The target was a cupin from Chloroflexota, or possibly one domain of that protein.

Target sequence: MYFFDESELTEINRAEGVVLKTLWGEKIMMSLVELSAGAIVPEHVHENEQAGLVLEGEFEFIIGNESKLISKGEYYMIPGNIPHKVITGTKPARALDIFSPPREDYKR

The starting binder, a 124-residue nanobody (VHH): AVQLQASGGGFVQPGGSLRLSCAASGFTFRLQVMGWFRQAPGKEREFVSYITGSGRFIYYADSVKGRFTISRDNSKNTVYLQMNSLRAEDTATYYCAKEGLFGTLTREGAYDYWGQGTQVTVSS

Structure prediction before any mutation:
Amino acid sequence: MYFFDESELTEINRAEGVVLKTLWGEKIMMSLVELSAGAIVPEHVHENEQAGLVLEGEFEFIIGNESKLISKGEYYMIPGNIPHKVITGTKPARALDIFSPPREDYKR
Amino acid sequence: AVQLQASGGGFVQPGGSLRLSCAASGFTFRLQVMGWFRQAPGKEREFVSYITGSGRFIYYADSVKGRFTISRDNSKNTVYLQMNSLRAEDTATYYCAKEGLFGTLTREGAYDYWGQGTQVTVSS
Repeated sequence: MYFFDESELTEINRAEGVVLKTLWGEKIMMSLVELSAGAIVPEHVHENEQAGLVLEGEFEFIIGNESKLISKGEYYMIPGNIPHKVITGTKPARALDIFSPPREDYKR
Repeated sequence: AVQLQASGGGFVQPGGSLRLSCAASGFTFRLQVMGWFRQAPGKEREFVSYITGSGRFIYYADSVKGRFTISRDNSKNTVYLQMNSLRAEDTATYYCAKEGLFGTLTREGAYDYWGQGTQVTVSS
């Protein structure tokens, strides 16, 4: 199957204000991230390389020792094993994340 | 180890002002959201204000908006709460807190470390 509707994605309620919708193949995972206003993704680290694009809204992204407010249309690339954290502002945000290899904890 | 030391509380008459300080150590202060919460006797701890590491996002509870101002000095690892036009209902122990958990910044569940608090008493 090559084409997917959002309703066919695996929904994960990661935490209060953080919802993921994922799909994956052998080498790549896509994760649609939906963030409520004021939501936090705490500092974490994983071996998976992560790319992303902000689809709606804005959030402060802390990657390693750098921090930037990123908004709709901006991109990021996070090498494996670099700590990162997300702080959502006063409005909701959405982003598309891409992982390689797929995050096993995001498959259910 | 993470340490948060709040100070600046005291007794004040209605309409008066106080400035609270929270000195922080044991983490990269400039990257962390800091919050102020308060708890009156017999009541739940309630949100007052937060400020992001950069200072770009600042939010206030409706009950204090326009009267309280949160700020931070990243060179001194200190967050402040300037409280003006104080009222009897502002009487509480004020706590500073560091974010570190999943949650929403206006709720205590997003915060993993808490100071001991400083007492503010507004005499009616």

The site consisted mostly of β-strands with adjoining loops. It included target residues R14 to G17, S36 to P42 and K85 to G89, along with a patch around E60, I62 and L69. Numbering is sequential along each chain and follows no antibody scheme. All structures and binding effects described here were computed, and none was tested by experiment. Each variant was made from the running best nanobody and compared with it.

## Variant 1: G100→R

The replacement G100→R in CDR3 was expected to reduce affinity. Glycine had only grazed target P42, and with arginine the model found no reliable binding arrangement. The loop may have needed glycine's flexibility or small size.

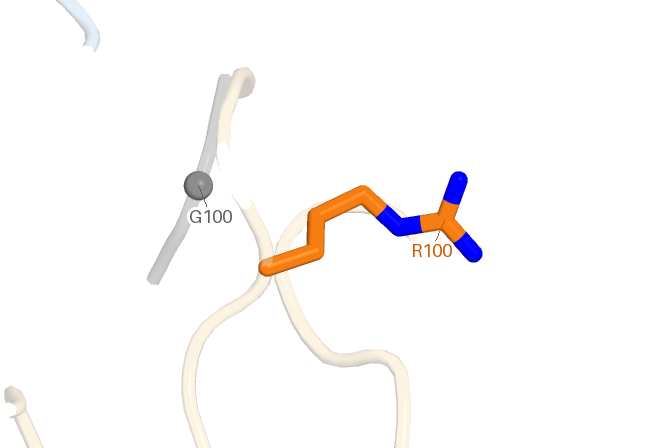
G100→R, with the old side chain gray and the new one orange; target residues, blue in close-ups, are too distant to appear here. Only one of the repeated predictions is pictured each time, with dashes for its possible hydrogen bonds; the text counts only contacts that most of the models share.

## Variant 2: L101→Y

With L101→Y in CDR3, predicted binding was essentially unchanged. Leucine and tyrosine both merely brushed target I40 and P42, so the aromatic ring apparently added little. The starting design remained the running best.

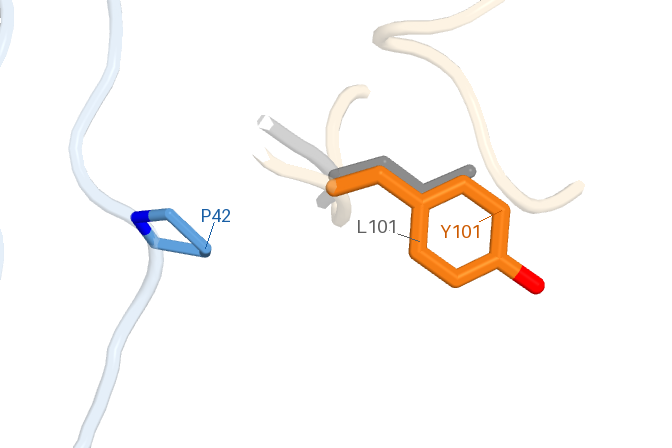
L101→Y beside target P42.

## Variant 3: F57→H

F57→H in CDR2 came out behind in the prediction. Phenylalanine had rested against target E58, L69, T88 and G89, whereas the histidine variant could not be placed with confidence. A smaller, more polar ring was probably a poorer partner for the nonpolar surface around target L69.

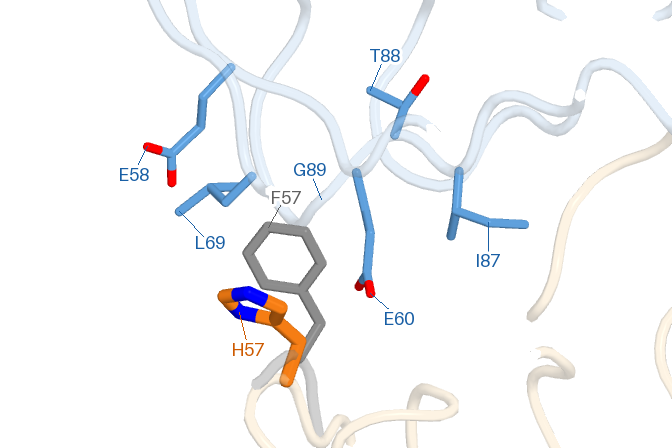
F57→H, laid onto the earlier design's pose, with target E58, L69, T88 and G89.

## Variant 4: F102→W

F102→W in CDR3 was predicted to boost binding and entered the running best. Tryptophan met the same target residues as phenylalanine: R14, A15, V18, V41 and P42. Its larger ring system may have covered this mostly hydrophobic patch more fully.

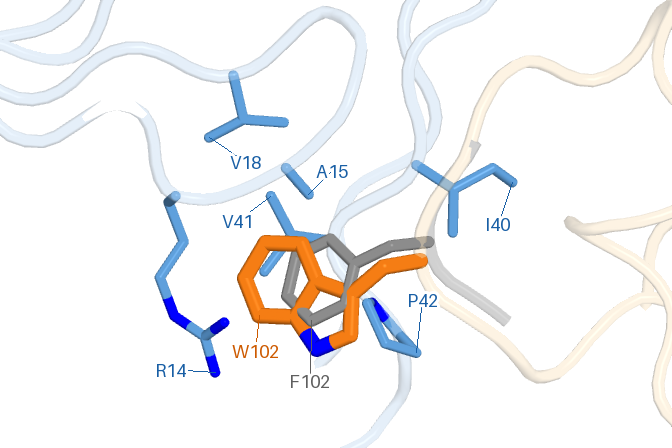
F102→W among target R14, A15, V18, V41 and P42.

## Variant 5: S54→R

S54→R in CDR2 left the nanobody far less likely to bind, by the model. Serine had formed a hydrogen bond with target E60, and no convincing complex emerged with arginine. Although its charge complemented glutamate, arginine was perhaps too long for a spacing suited to a short hydroxyl side chain.

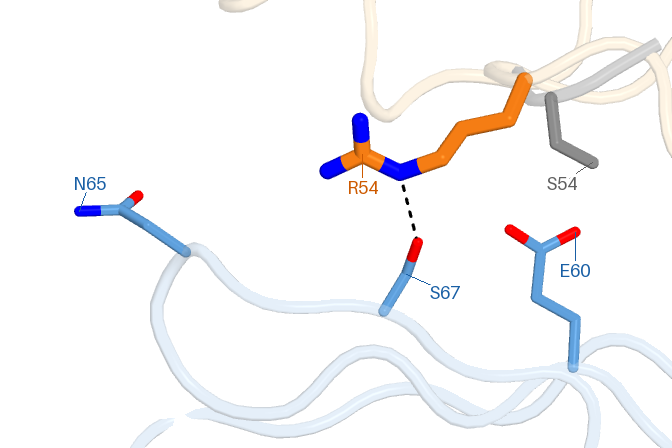
S54→R near target E60, N65 and S67.

## Variant 6: Q32→N

Q32→N in CDR1 was expected to enhance affinity and was carried forward. Both amides formed a hydrogen bond with target K85, so the contacts did not explain the gain. Asparagine, shorter by one methylene, may have given up less freedom in making that bond.

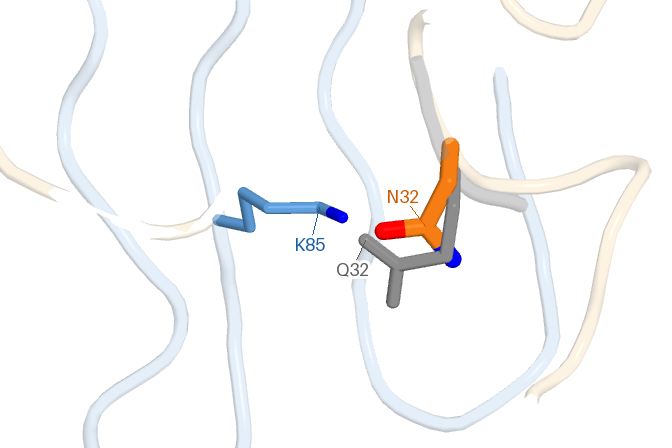
Q32→N beside target K85.

## Variant 7: L31→S

Predicted binding was reduced by L31→S in CDR1. The backbone hydrogen bond to target K85 survived, but leucine's packing against target I62 and N65 disappeared, as did the bond from binder R30 to the N65 backbone. A new contact between binder T104 and target E16 apparently did not compensate.

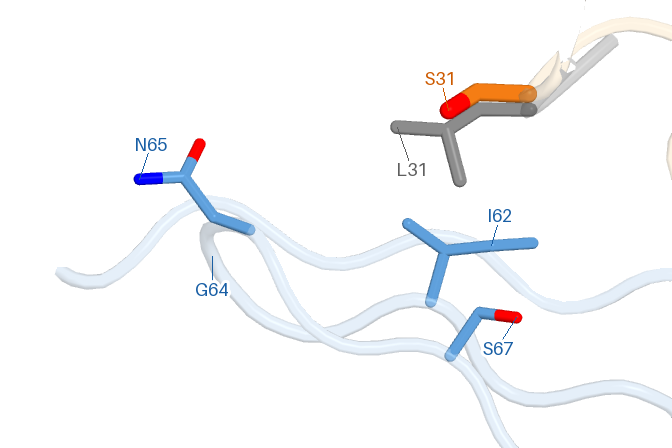
L31→S near target I62, G64, N65 and S67.

## Variant 8: L105→W

L105→W in CDR3 was predicted to diminish binding sharply. Leucine had lain against target G38 and I40 while forming a backbone-to-backbone hydrogen bond with G38. With tryptophan, the nanobody's placement became uncertain, suggesting that the bulky ring did not fit where the two main chains met.

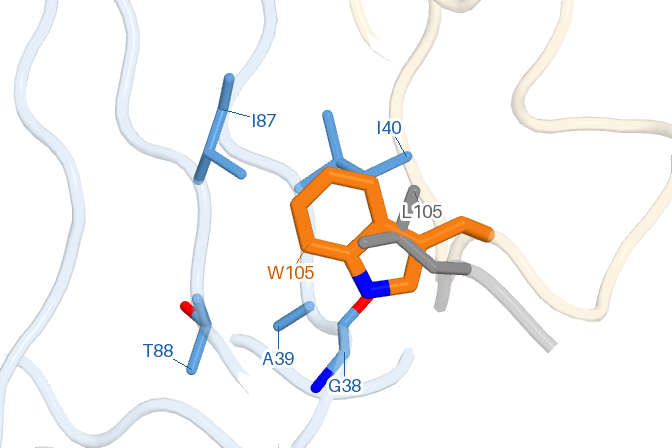
L105→W with target G38, A39, I40, I87 and T88.

## Variant 9: Y50→T

Y50→T in CDR2 came out about level in the prediction and was not retained. Tyrosine had lightly touched target G38 and T90, while threonine made no consistent contact. Binder Y59 gained packing against target G38 and hydrogen bonds to the backbones of T88 and G89, without a net predicted benefit.

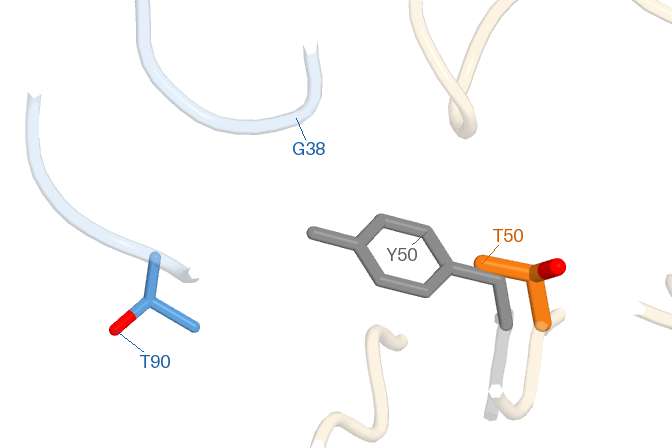
Y50→T near target G38 and T90.

## Variant 10: W102→P

W102→P was expected to reduce affinity greatly. Tryptophan had covered target R14, A15, V18, V41 and P42, but proline reached only P42. In this version of CDR3, nothing appeared to make up for the lost surface.

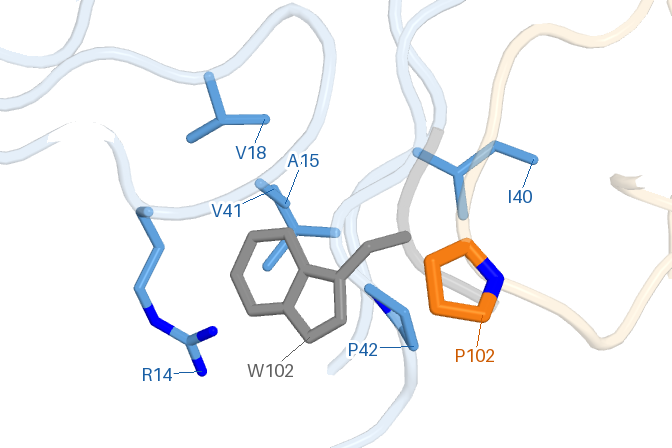
W102→P among target R14, A15, V18, V41 and P42.

## Variant 11: T104→W

T104→W in CDR3 made binding less likely, by the model. Threonine had contacted target G38, whereas tryptophan lay against E16, G17 and A39 and formed a hydrogen bond with S36. However, binder R107 lost its salt bridge to target E16, which may have outweighed the additions.

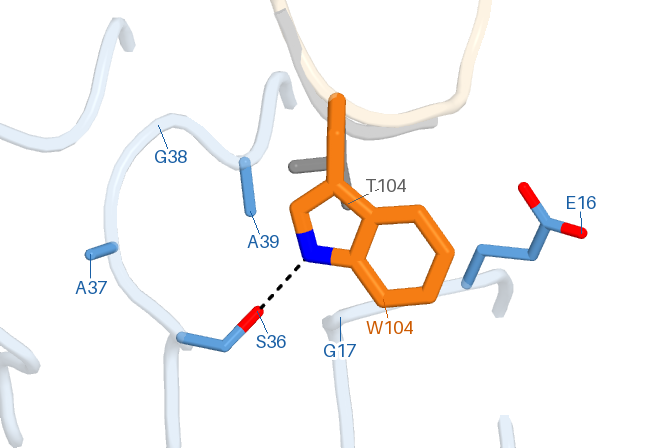
T104→W with target E16, G17, S36, G38 and A39.

## Variant 12: A110→I

A110→I in CDR3 came out far behind in the prediction. Alanine had only skimmed target I40, yet the isoleucine variant yielded no dependable complex. The larger, branched side chain may have crowded the interface or disturbed its own loop.

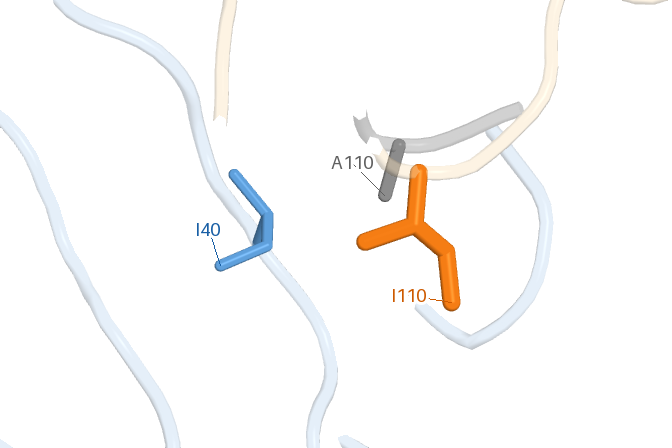
A110→I, laid onto the earlier design's pose, beside target I40.

## Variant 13: T104→L

With T104→L, predicted binding was improved, and the variant became the running best. Leucine exchanged threonine's contact with target G38 for packing against E16 and A39. Unlike tryptophan, it spared the salt bridge from binder R107 to target E16, suggesting that moderate nonpolar bulk suited this space.

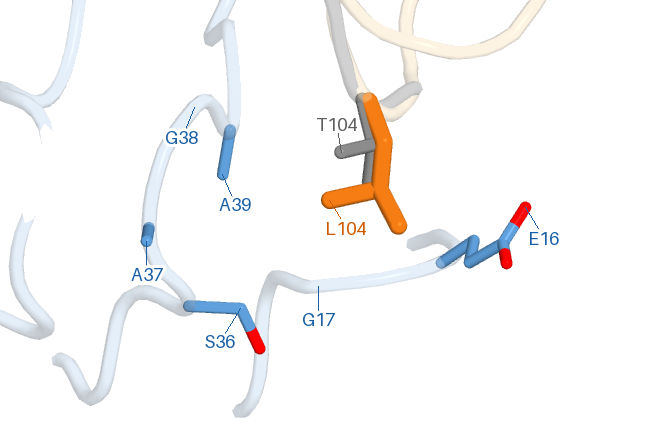
T104→L with target E16, G38 and A39.

## Variant 14: G103→V

G103→V in CDR3 was predicted to diminish binding severely. The glycine backbone had formed a hydrogen bond with that of target I40, and with valine the model could not settle on a placement. This close pairing probably required a conformation or clearance that valine could not provide.

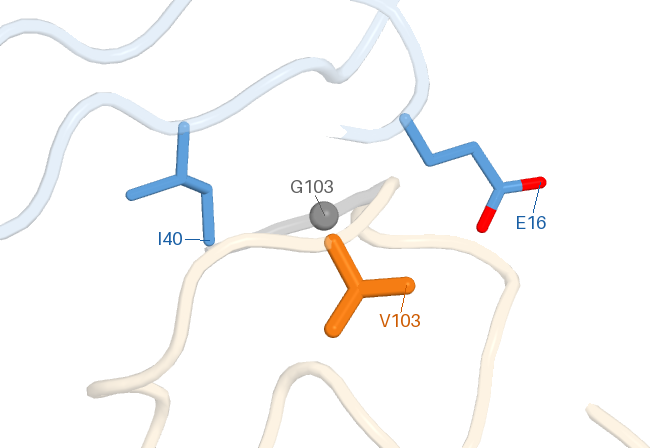
G103→V near target E16 and I40.

## Variant 15: L101→Y + W102→P

L101→Y + W102→P came out ahead in the prediction, and both replacements joined the running best. Tyrosine, like leucine, only grazed target I40 and P42. Proline kept tryptophan's contacts with target A15 and P42 but gave up R14, V18 and V41. Elsewhere, binder L104 gained contact with target G17, binder L31 lost its packing against target I62, and binder N32 lost its hydrogen bond to target K85.

These contacts did not account for the gain. Separately, L101→Y had been neutral and W102→P strongly unfavorable, but both had been tried before T104→L. Proline may have stiffened a useful loop shape given its new neighbors, although neither replacement could be credited alone.

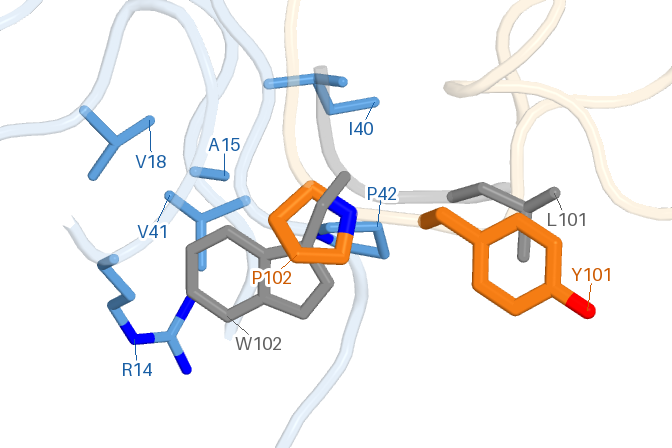
L101→Y + W102→P with target R14, A15, V18, I40, V41 and P42.

## Variant 16: N32→W

Predicted binding was greatly reduced by N32→W. Asparagine by then made only a marginal contact with target K85, yet tryptophan left the complex without a reliable arrangement. Together with the earlier advantage of asparagine over glutamine, this suggested a preference for a small polar residue.

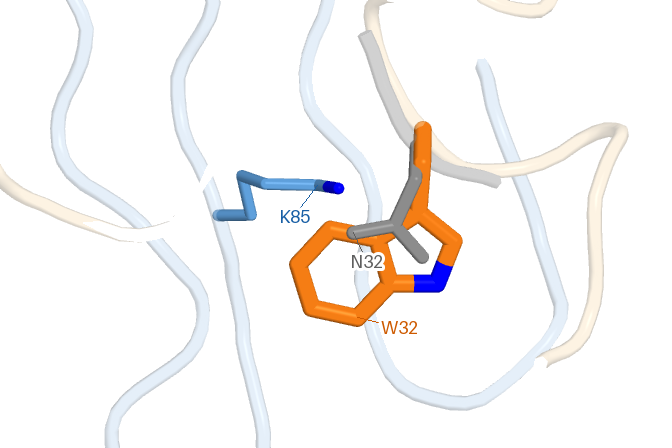
N32→W beside target K85.

## Variant 17: L105→I

L105→I was expected to reduce affinity substantially. Isoleucine retained the backbone bond to target G38 and the contact with I40, and added packing against G38. Binder L31 and N32 regained their interactions with target I62 and K85, respectively, while binder F57 lost contact with target T88. These shifts did not explain so large a decline, though branching nearer the backbone may have strained the loop.

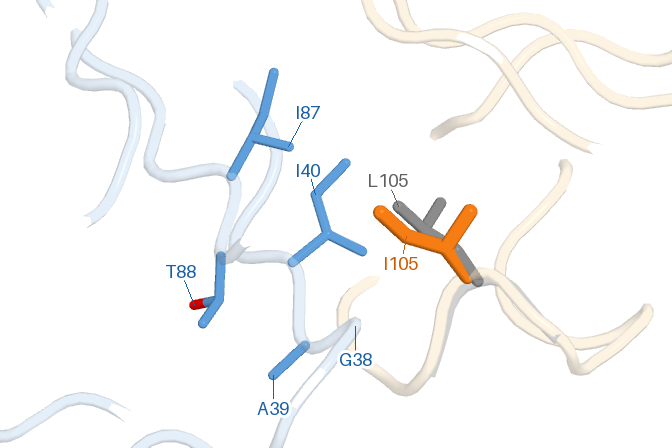
L105→I with target G38, A39, I40, I87 and T88.

## Variant 18: L104→R

L104→R came out behind in the prediction. Arginine kept contact with target E16 and added a main-chain hydrogen bond to it, but lost leucine's packing against G17 and A39. It formed no salt bridge, so its charge apparently offered little in return.

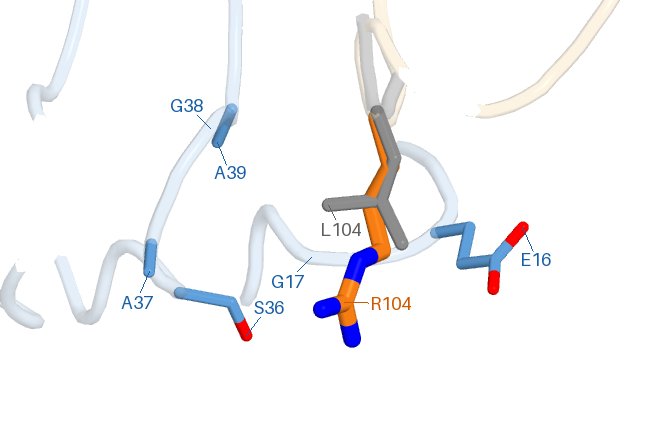
L104→R with target E16, G17 and A39.

## The resulting design

The overall best was variant 15, which carried Q32→N + L101→Y + F102→P + T104→L relative to the start. It came out far ahead of the starting design in the prediction, and its interface was modeled with confidence.

Final sequence: AVQLQASGGGFVQPGGSLRLSCAASGFTFRLNVMGWFRQAPGKEREFVSYITGSGRFIYYADSVKGRFTISRDNSKNTVYLQMNSLRAEDTATYYCAKEGYPGLLTREGAYDYWGQGTQVTVSS

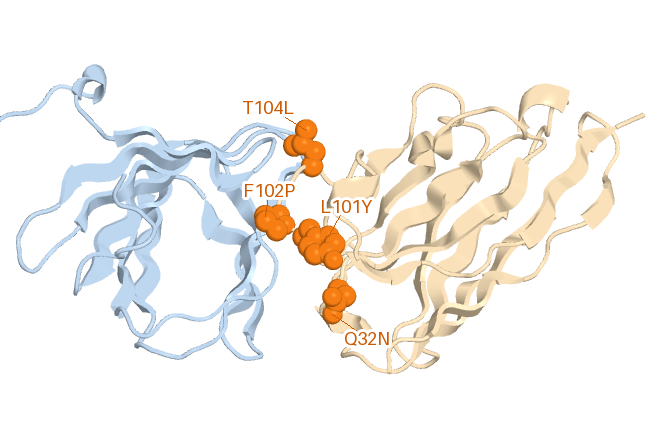
The final complex, with the target pale blue, the binder pale orange and the side chains that differ from the start as orange spheres.

## What the predictions favored

The predictions favored a CDR3 that paired its backbone with a target strand, binder G103 bonding to target I40 and binder L105 to target G38. Glycine and leucine were the preferred residues there. Between them, leucine at 104 supplied moderate nonpolar bulk against target E16, G17 and A39. At binder position 102, tryptophan was preferred to phenylalanine, while proline was favored only alongside Y101 and L104. Salt bridges from binder E99 to target K85 and from binder R107 to target E16 accompanied this segment.

In CDR2, the model preferred phenylalanine at 57 against target L69, T88 and G89, and a short hydrogen-bonding serine at 54 facing target E60, which also paired with binder R56. In CDR1, it preferred leucine at 31, whose backbone bonded to target K85, and a small amide at 32, while binder V33 rested on target I87.

The predictions argued against added bulk at binder positions 32, 54, 100, 103, 105 and 110, against smaller polar residues at 31 and 57, and against tryptophan or arginine at 104. Even isoleucine was a poor substitute for leucine at 105. Additional contacts alone did not ensure better predicted binding, which appeared to depend more on side chains that fitted the loops and preserved their backbone pairing and salt bridges.